The target is a response regulatory domain-containing protein from the Parcubacteria group.

Target sequence: MAEEIKKKIVIVEDDPFLNRVLLSKLKKFDFDIIQIKDGNKVMDIISKEMPDLILLDLMLPQKSGFEILADLKKDVKLKDIPVLILTNLGQDEEKKRGLSLGALEYLVKTDIKLEEIVEKINNYLKI

Starting nanobody: EVQLVESGGGLVQAGGFLRLSCELRGSTFGYNSSAWFRQAPGKEREFVAGMALGTAYSEFVKGRFTISRDNAKSTVYLQMSSLKPEDTAIYFCARRVPTKRGGTYTKELYWGRGTQVTVSS

Predicted complex (target, then binder):
């Protein structure tokens, strides 16, 4: 009955309205979801939880998502965790920076629909 | 200079409907997340509906309320139907707006002044 292994997703996003929407939609897919609102807590939580995928906003109050991404990709134990950027920052320079730092995808909030985000998550998690 | 202008409240009979509006002025950023909250006398402010990349609703609306938006008008709507006396409250629009502050971007929370909805039996 409960033998299926849940995929674990960390969402790094400080917007409570978006977090509520993401949680509501992703709950339908039986994911184990951990939400982090404080950029300073990301490395510790990810090190403990070892998620299957990270959804990362770049616009965070205390530690930028670029710094977090760089720290993740420097860490021998964490660098292979797929990171999808989901952010308001849509300039070509910002996209190039995120991808060059090792993000798997760069998703701009104005350019993407929720259903597309879910599809990408499912594809990378092979569900 | 960011302002939220709410409208559409009023007095309505039970079973009726209203459409609340929340216009954002003073921002050029294309994306912002939005929510409606409500507060009845003597109670805590509570979440009603939210819109970001999708929608979320509180359990007590049970499909009676619909949040939507018109990006060309920078306006978020709350369509309320099958209204009940217990829906009587001040309804507040809240929007998280990207703002540039000191060379960095932040997401700032703005609240409207509230609009009264009164549902009579």
């Amino acid at each position: 009955m409960a033998e299926e292994i849940k995929k674990k997703i960390v969402i790094v996003e400080d917007d409570p309205f978006l977090n509520r929407v993401l949680l509501s939609k992703l709950k339908k897919f039986d994911f184990d979801i951990i939400q982090i609102k404080d950029g300073n807590k990301v490395m510790d939580i990810i090190s403990k939880e070892m998620p299957d995928l990270i959804l990362l906003d770049l616009m965070l109050p205390q530690k930028s998502g670029f710094e977090i991404l760089a720290d993740l990709k420097k860490d021998v134990k964490l660098k292979d965790i797929p990171v999808l950027i989901l952010t308001n920052l849509g300039q070509d320079e910002e996209k190039k920076r995120g991808l060059s730092l090792g993000a798997l995808e760069y998703l701009v909030k104005t350019d993407i629909k929720l259903e597309e985000i879910v599809e990408k998550i499912n594809n990378y998690l092979k569900i | 200079e960011v302002q939220l202008v709410e409208s559409g409240g009023g007095l309505v009979q039970a079973g009726g409907f209203l459409r609340l509006s929340c216009e954002l002025r003073g921002s050029t950023f294309g994306y912002n997340s939005s929510a409606w909250f409500r507060q009845a006398p003597g109670k805590e402010r509570e979440f009603v509906a939210g819109m970001a990349l999708g929608t979320a609703y509180s359990e007590f609306v049970k499909g009676r309320f619909t949040i939507s938006r018109d990006n060309a008008k920078s306006t978020v709507y709350l369509q309320m139907s099958s209204l009940k006396p217990e829906d009587t409250a001040i309804y507040f629009c809240a929007r998280r707006v990207p703002t540039k502050r000191g060379g960095t971007y932040t997401k700032e929370l703005y609240w409207g002044r509230g609009t009264q909805v009164t549902v009579s039996s």

The site on the target combines a helical face bearing F17, L18, R20 and V21, an acidic cluster of E13, D14, D15 and D57, and nearby M59, L86, N88, L89 and K109. Numbering runs sequentially along each chain, without an antibody scheme.

Every structure and binding effect described here is computed rather than measured. Each step makes changes to the parent, the best nanobody so far, and they are carried forward only if the calculation favors them.

## Step 1: Positions 35 and 109

Binder residues A35 and L109 both rest against target F17. What happens with A35→Y and L109→Y?

Predicted affinity decreases sharply, and no reliable binding arrangement emerges. Two bulky tyrosines may crowd the space that receives the target's ring.

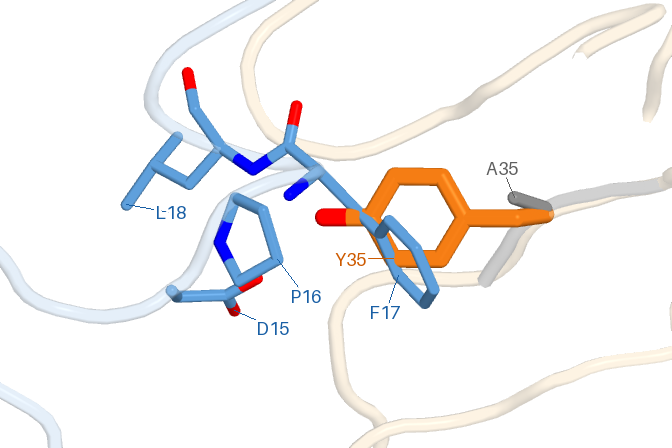
A35→Y, overlaid on the parent's pose near target D15 and F17, with the old side chain gray, the new orange and target residues blue. Dashes in these pictures mark polar contacts in a single prediction; the text goes by what most predictions agree on, which may be fewer bonds.

## Step 2: Positions 30 and 53

Binder G30 grazes target T110, while L53 nestles against target L18, L86 and K109. How do G30→D and L53→P fare?

The variant is expected to be a much weaker binder, and its placement is uncertain. Proline shortens the hydrophobic reach and constrains the backbone, though the aspartate could also contribute.

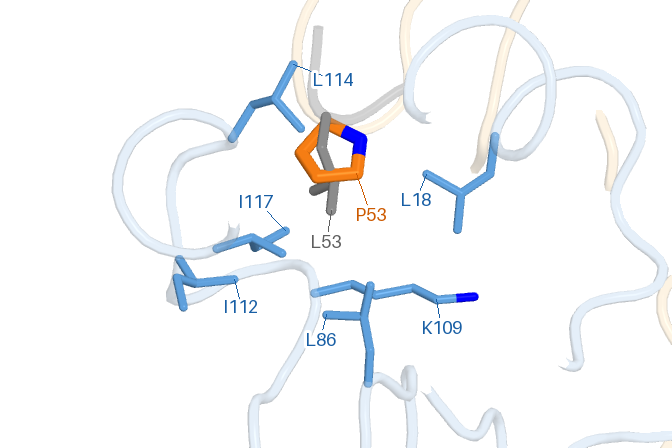
L53→P beside target L18, L86 and K109.

## Step 3: Positions 53 and 56

What follows from L53→I, facing target L18, L86 and K109, together with A56→P, where alanine touches target R20?

The calculation strongly disfavors the pair and yields no dependable complex. Isoleucine branches closer to the backbone than leucine and may fit differently, or proline may distort CDR2.

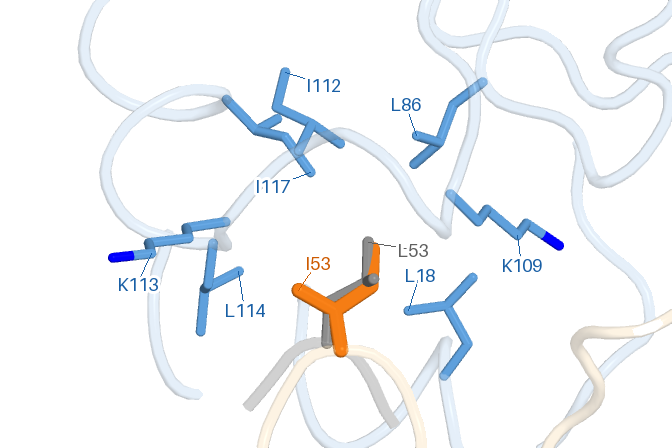
L53→I among target L18, L86, K109 and I112.

## Step 4: Positions 30 and 33

Binder S33 hydrogen-bonds to target D15 and touches F17, while binder G30 skims target T110. What do G30→F and S33→V do?

Predicted affinity falls steeply, leaving the contacts unresolved. Valine lacks serine's hydrogen-bonding hydroxyl, a plausible cost that cannot be separated from replacing a flexible glycine.

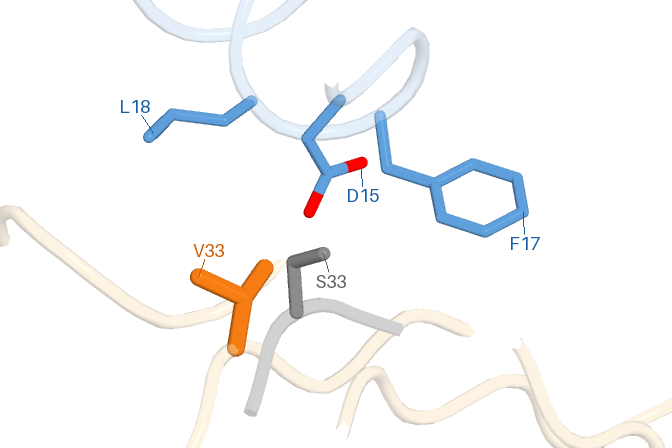
S33→V near target D15, F17 and L18.

## Step 5: Positions 30 and 53

G30→P replaces the glycine brushing target T110, and L53→H the leucine against target L18, L86 and K109. Which way does the prediction move?

A far weaker binder is expected, with no trustworthy orientation. Histidine may be too polar for the target's leucines, and proline may restrict CDR1.

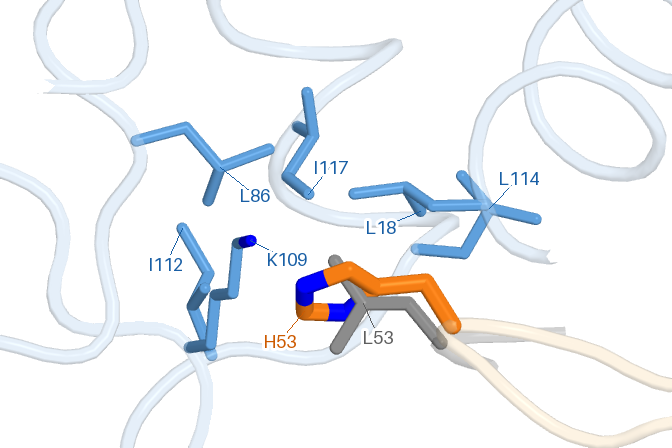
L53→H with target L18, L86 and K109.

## Step 6: Positions 52 and 56

In CDR2, A52 touches target L18 and A56 touches target R20. What comes of A52→L and A56→L?

Predicted affinity decreases. Both leucines keep those contacts and reach target F17, while L56 adds target V21 and L53 gains target I112. However, binder S33 and A94 lose target F17, and binder F47 loses target R20, suggesting that the added bulk displaces existing packing.

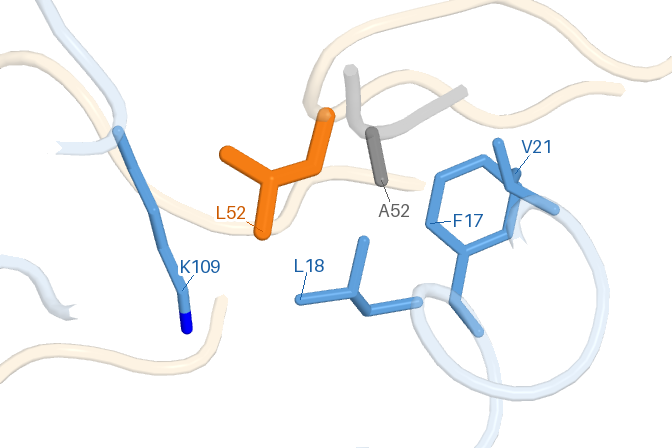
A52→L beside target F17, L18 and V21.

## Step 7: Positions 29 and 33

Binder F29 has no consistent partner, whereas S33 engages target D15 and F17. How does the design respond to F29→V and S33→R?

It is heavily disfavored by the calculation and cannot be placed reliably. Although arginine complements aspartate in charge, it may be too long for serine's place.

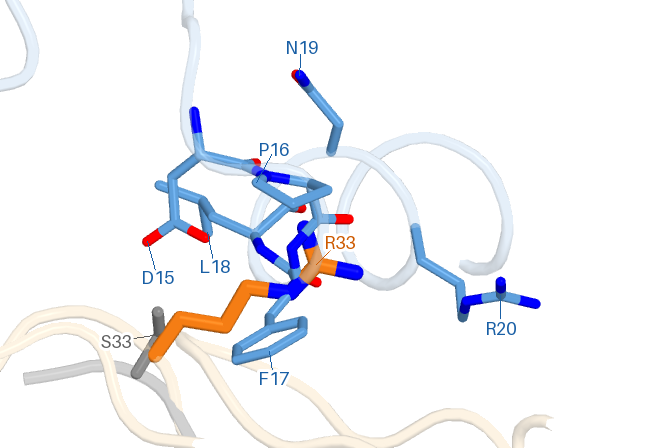
S33→R, overlaid on the parent's pose near target D15, F17 and R20.

## Step 8: Positions 54 and 55

Binder G54 and T55 lightly brush target V21, and G54 also skims target L114. What is the effect of G54→W and T55→L?

Predicted affinity decreases greatly, and no new contacts can be assigned. Despite the hydrophobic neighbors, CDR2 may need glycine's flexibility or lack room for tryptophan.

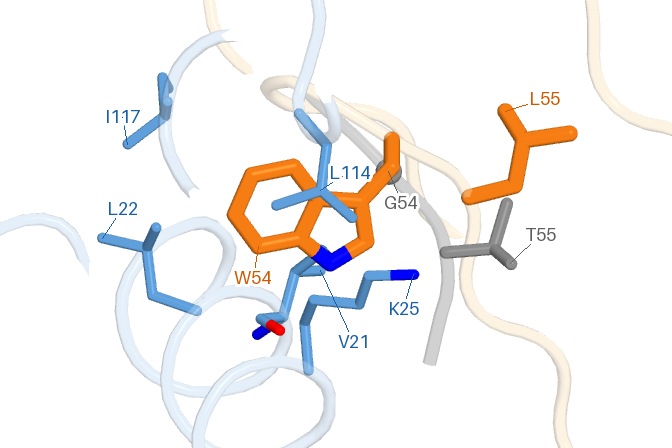
G54→W and T55→L near target V21, K25 and L114.

## Step 9: Positions 34 and 35

Target F17 lies against binder A35 and just reaches S34. What about S34→M with A35→T?

This is expected to be a much weaker binder, with an unsettled binding geometry. Both side chains grow, which could reshape the surface holding F17.

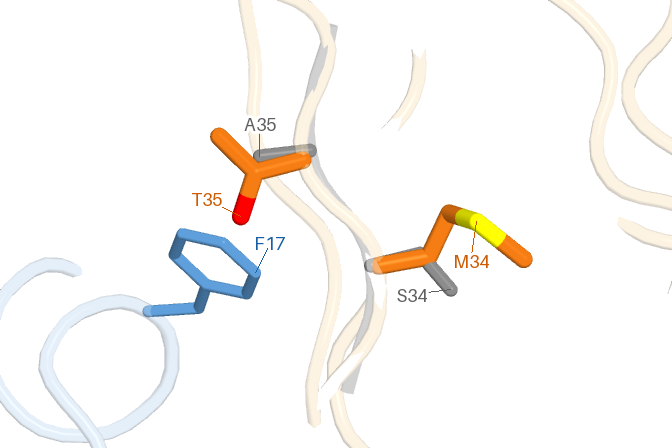
S34→M and A35→T, overlaid on the parent's pose beside target F17.

## Step 10: Positions 31 and 33

Binder Y31 leans on target K109, and S33 meets target D15 and F17. Where do Y31→T and S33→D lead?

The calculation strongly disfavors them and finds no convincing arrangement. The new aspartate probably repels D15, while threonine offers less packing surface than tyrosine. The starting nanobody remains the parent.

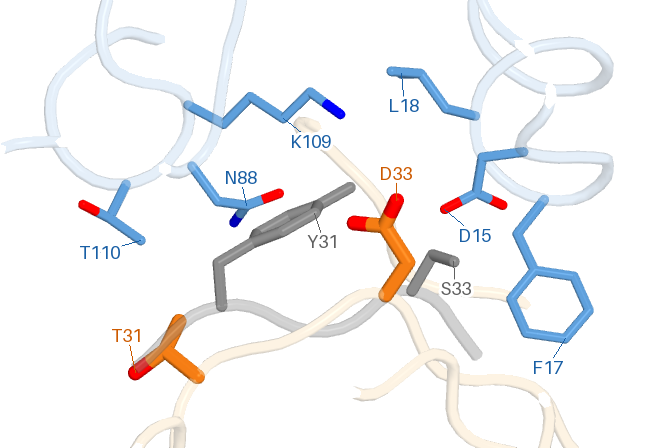
Y31→T and S33→D near target D15, F17 and K109.

## Step 11: Positions 96 and 105

In CDR3, R96 forms a salt bridge with target D14 and touches D15, P16 and F17, while binder Y105 covers target M59 and L89. What results from R96→L and Y105→L?

Predicted affinity increases greatly, and this variant becomes the parent. L96 packs against target D15 without the salt bridge, and L105 retains both of tyrosine's partners. These contacts do not explain the gain. Leucine might be easier to bury than charged arginine, but neither change is tested alone.

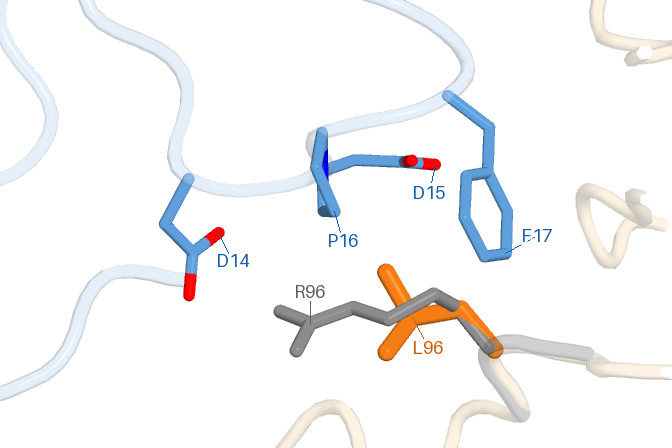
R96→L beside target D14, D15, P16 and F17.

## Step 12: Positions 31 and 33

With binder Y31 against target K109 and S33 against target D15 and F17, how do Y31→R and S33→E compare with the new parent?

A far weaker binder is expected, and its contacts are uncertain. Each change would put like charges together, arginine by lysine and glutamate by aspartate, so repulsion is a reasonable explanation.

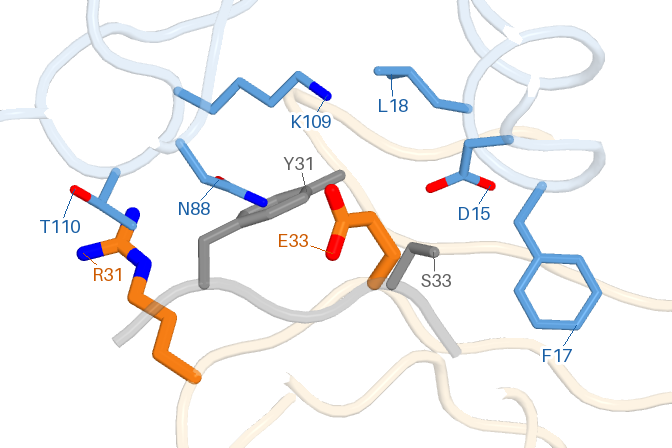
Y31→R and S33→E near target D15, F17 and K109.

## Step 13: Positions 30 and 53

Binder G30 only grazes target T110, while L53 sits against target L18, L86 and K109. What do G30→T and L53→F bring?

Predicted affinity drops substantially. F53 keeps leucine's partners and adds target L114 and I117, while T30 makes no lasting contact. Binder Y31 gains target T110, but A56 loses target R20. The ring may shift CDR2, or threonine may strain CDR1; touching more residues need not mean fitting better.

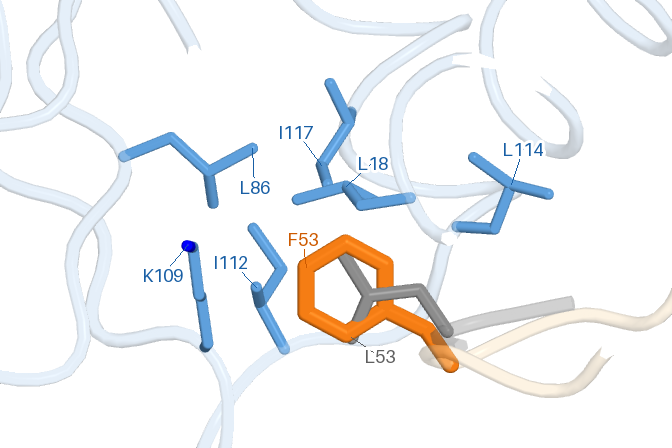
L53→F among target L18, L86, L114 and I117.

## Step 14: Positions 31 and 98

In this parent, Y31 contacts target K109, and P98 only brushes target M59 and N88. How do Y31→F and P98→T turn out?

The design is expected to be a stronger binder, and both changes are carried forward. F31 keeps target K109, packs against target N88 and makes a backbone hydrogen bond with it. T98 also hydrogen-bonds to N88, and binder F29 gains a backbone hydrogen bond there. Asparagine can both donate and accept such bonds, and this network probably underlies the pair's advantage.

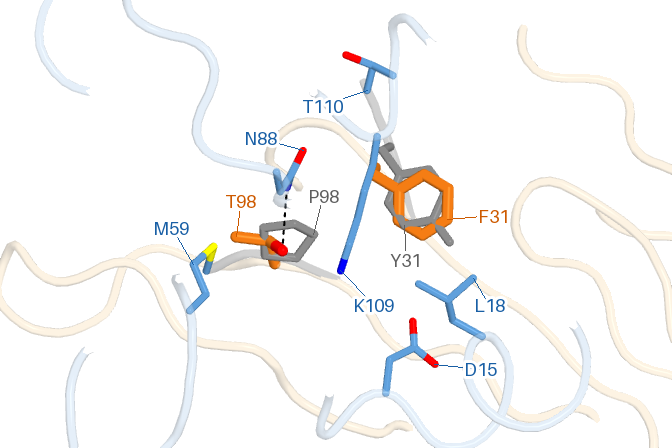
Y31→F and P98→T around target M59, N88 and K109.

## Step 15: Positions 34 and 54

Binder S34 has marginal contact with target F17, as does G54 with target V21 and L114. What happens after S34→D and G54→R?

The pair is strongly disfavored by the calculation. R54 forms a salt bridge with target E115 and touches L114, but approaches positively charged target K25; D34 still hardly reaches F17. Binder A52 gains F17, while binder F31, L53 and A56 lose packing against target N88, L86 and V21, respectively. Repulsion and loosened packing may outweigh the bridge.

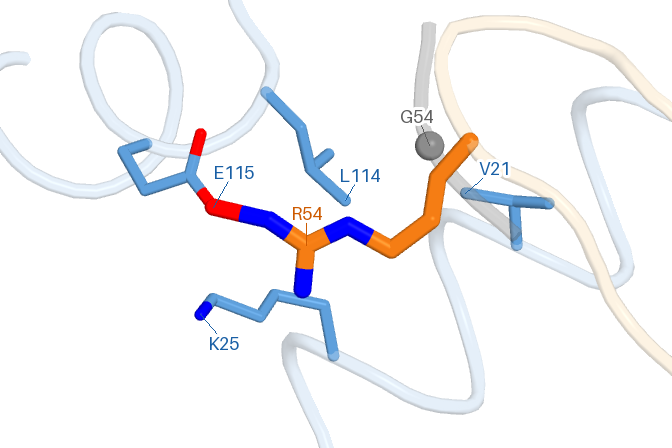
G54→R near target V21, K25, L114 and E115.

## Step 16: Positions 29 and 31

Binder F29 and F31 make backbone hydrogen bonds with target N88, and F31 also rests on target N88 and K109. What do F29→I and F31→L do?

Predicted affinity decreases. L31 keeps its hydrogen bond and K109 contact but no longer packs against N88, while I29 loses its bond. The aromatic rings may help position the CDR1 backbone.

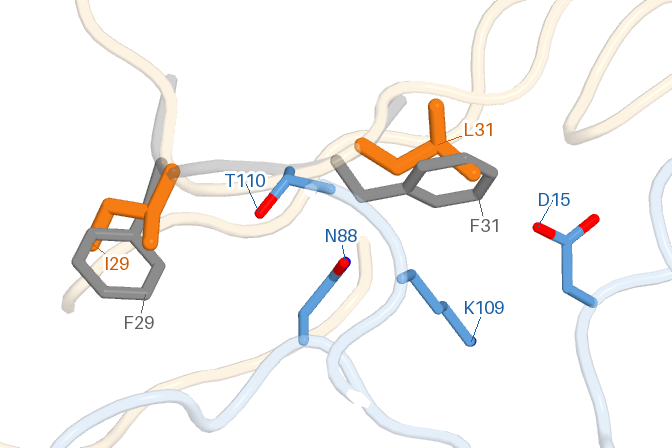
F29→I and F31→L beside target N88 and K109.

## Step 17: Positions 52 and 96

Binder A52 touches target L18, and L96 now meets target D15 and F17. How do A52→G and L96→P fare?

The calculation predicts a much weaker binder. G52 only skims target L18 and V21, although P96 keeps leucine's partners. Binder F29 gains target M59 and L89, but F29 and T98 lose their bonds to target N88, and S33 loses target F17. Altered backbone flexibility may rearrange the loops well beyond the changed residues.

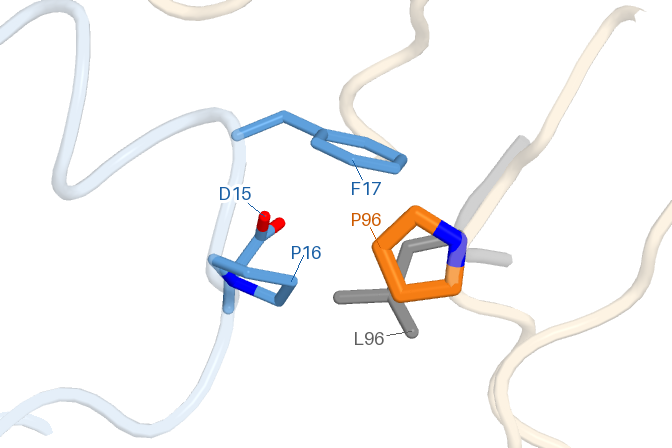
L96→P beside target D15, P16 and F17.

## Step 18: Positions 33 and 53

What follows when S33→Y replaces the serine at target D15 and F17, and L53→F the leucine at target L18, L86 and K109?

Predicted affinity decreases sharply, with no credible complex, so the parent is kept. The two rings may overfill spaces suited to smaller side chains.

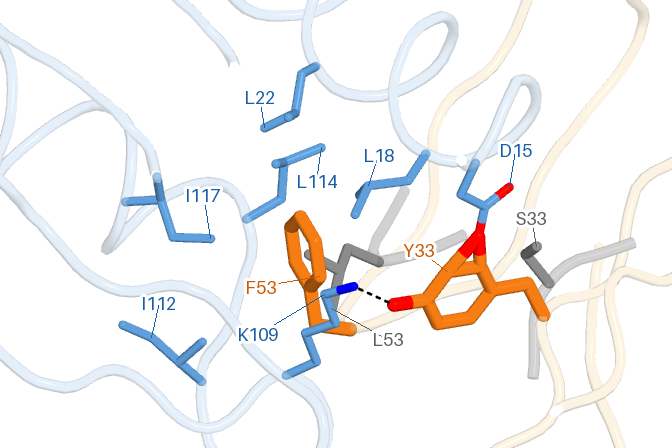
S33→Y and L53→F near target D15, L18 and K109.

## What the target wants

The best design overall comes from step 14. It carries Y31→F, R96→L, P98→T and Y105→L, and is expected to be a much stronger binder than the start, with a confidently predicted interface.

Final nanobody: EVQLVESGGGLVQAGGFLRLSCELRGSTFGFNSSAWFRQAPGKEREFVAGMALGTAYSEFVKGRFTISRDNAKSTVYLQMSSLKPEDTAIYFCARLVTTKRGGTLTKELYWGRGTQVTVSS

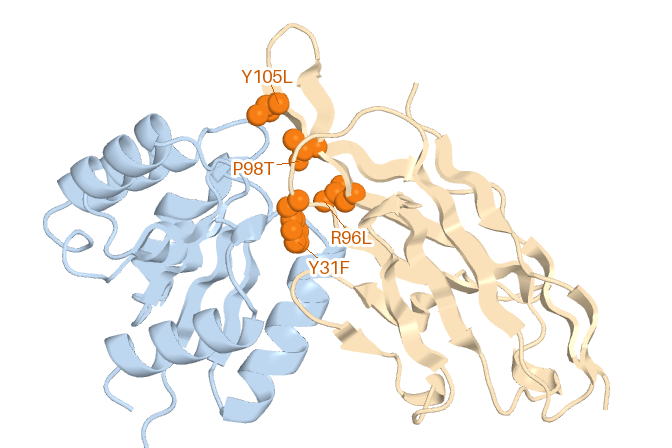
The final complex, with the target pale blue, the binder pale orange and side chains that differ from the start as orange spheres.

The predictions favor a snug seat for target F17, built from small binder residues S33, A35 and A94 and hydrophobic F37, L96 and L109, with S33 also hydrogen-bonding to target D15. In CDR2, they favor alanines at 52 and 56 against the helix, and leucine at 53 against target L18, L86 and K109. Around target N88, they favor phenylalanines at binder positions 29 and 31 and a hydrogen-bonding threonine at 98. Binder K107 forms salt bridges with target E13, D14 and D57, and binder F47 meets target R20, though neither position is varied.

The calculation disfavors designs that replace binder S33, L53, G30 or G54, enlarge the small residues facing the helix, introduce prolines, or bring like charges together. Because all changes come in pairs, these preferences for individual positions remain inferences.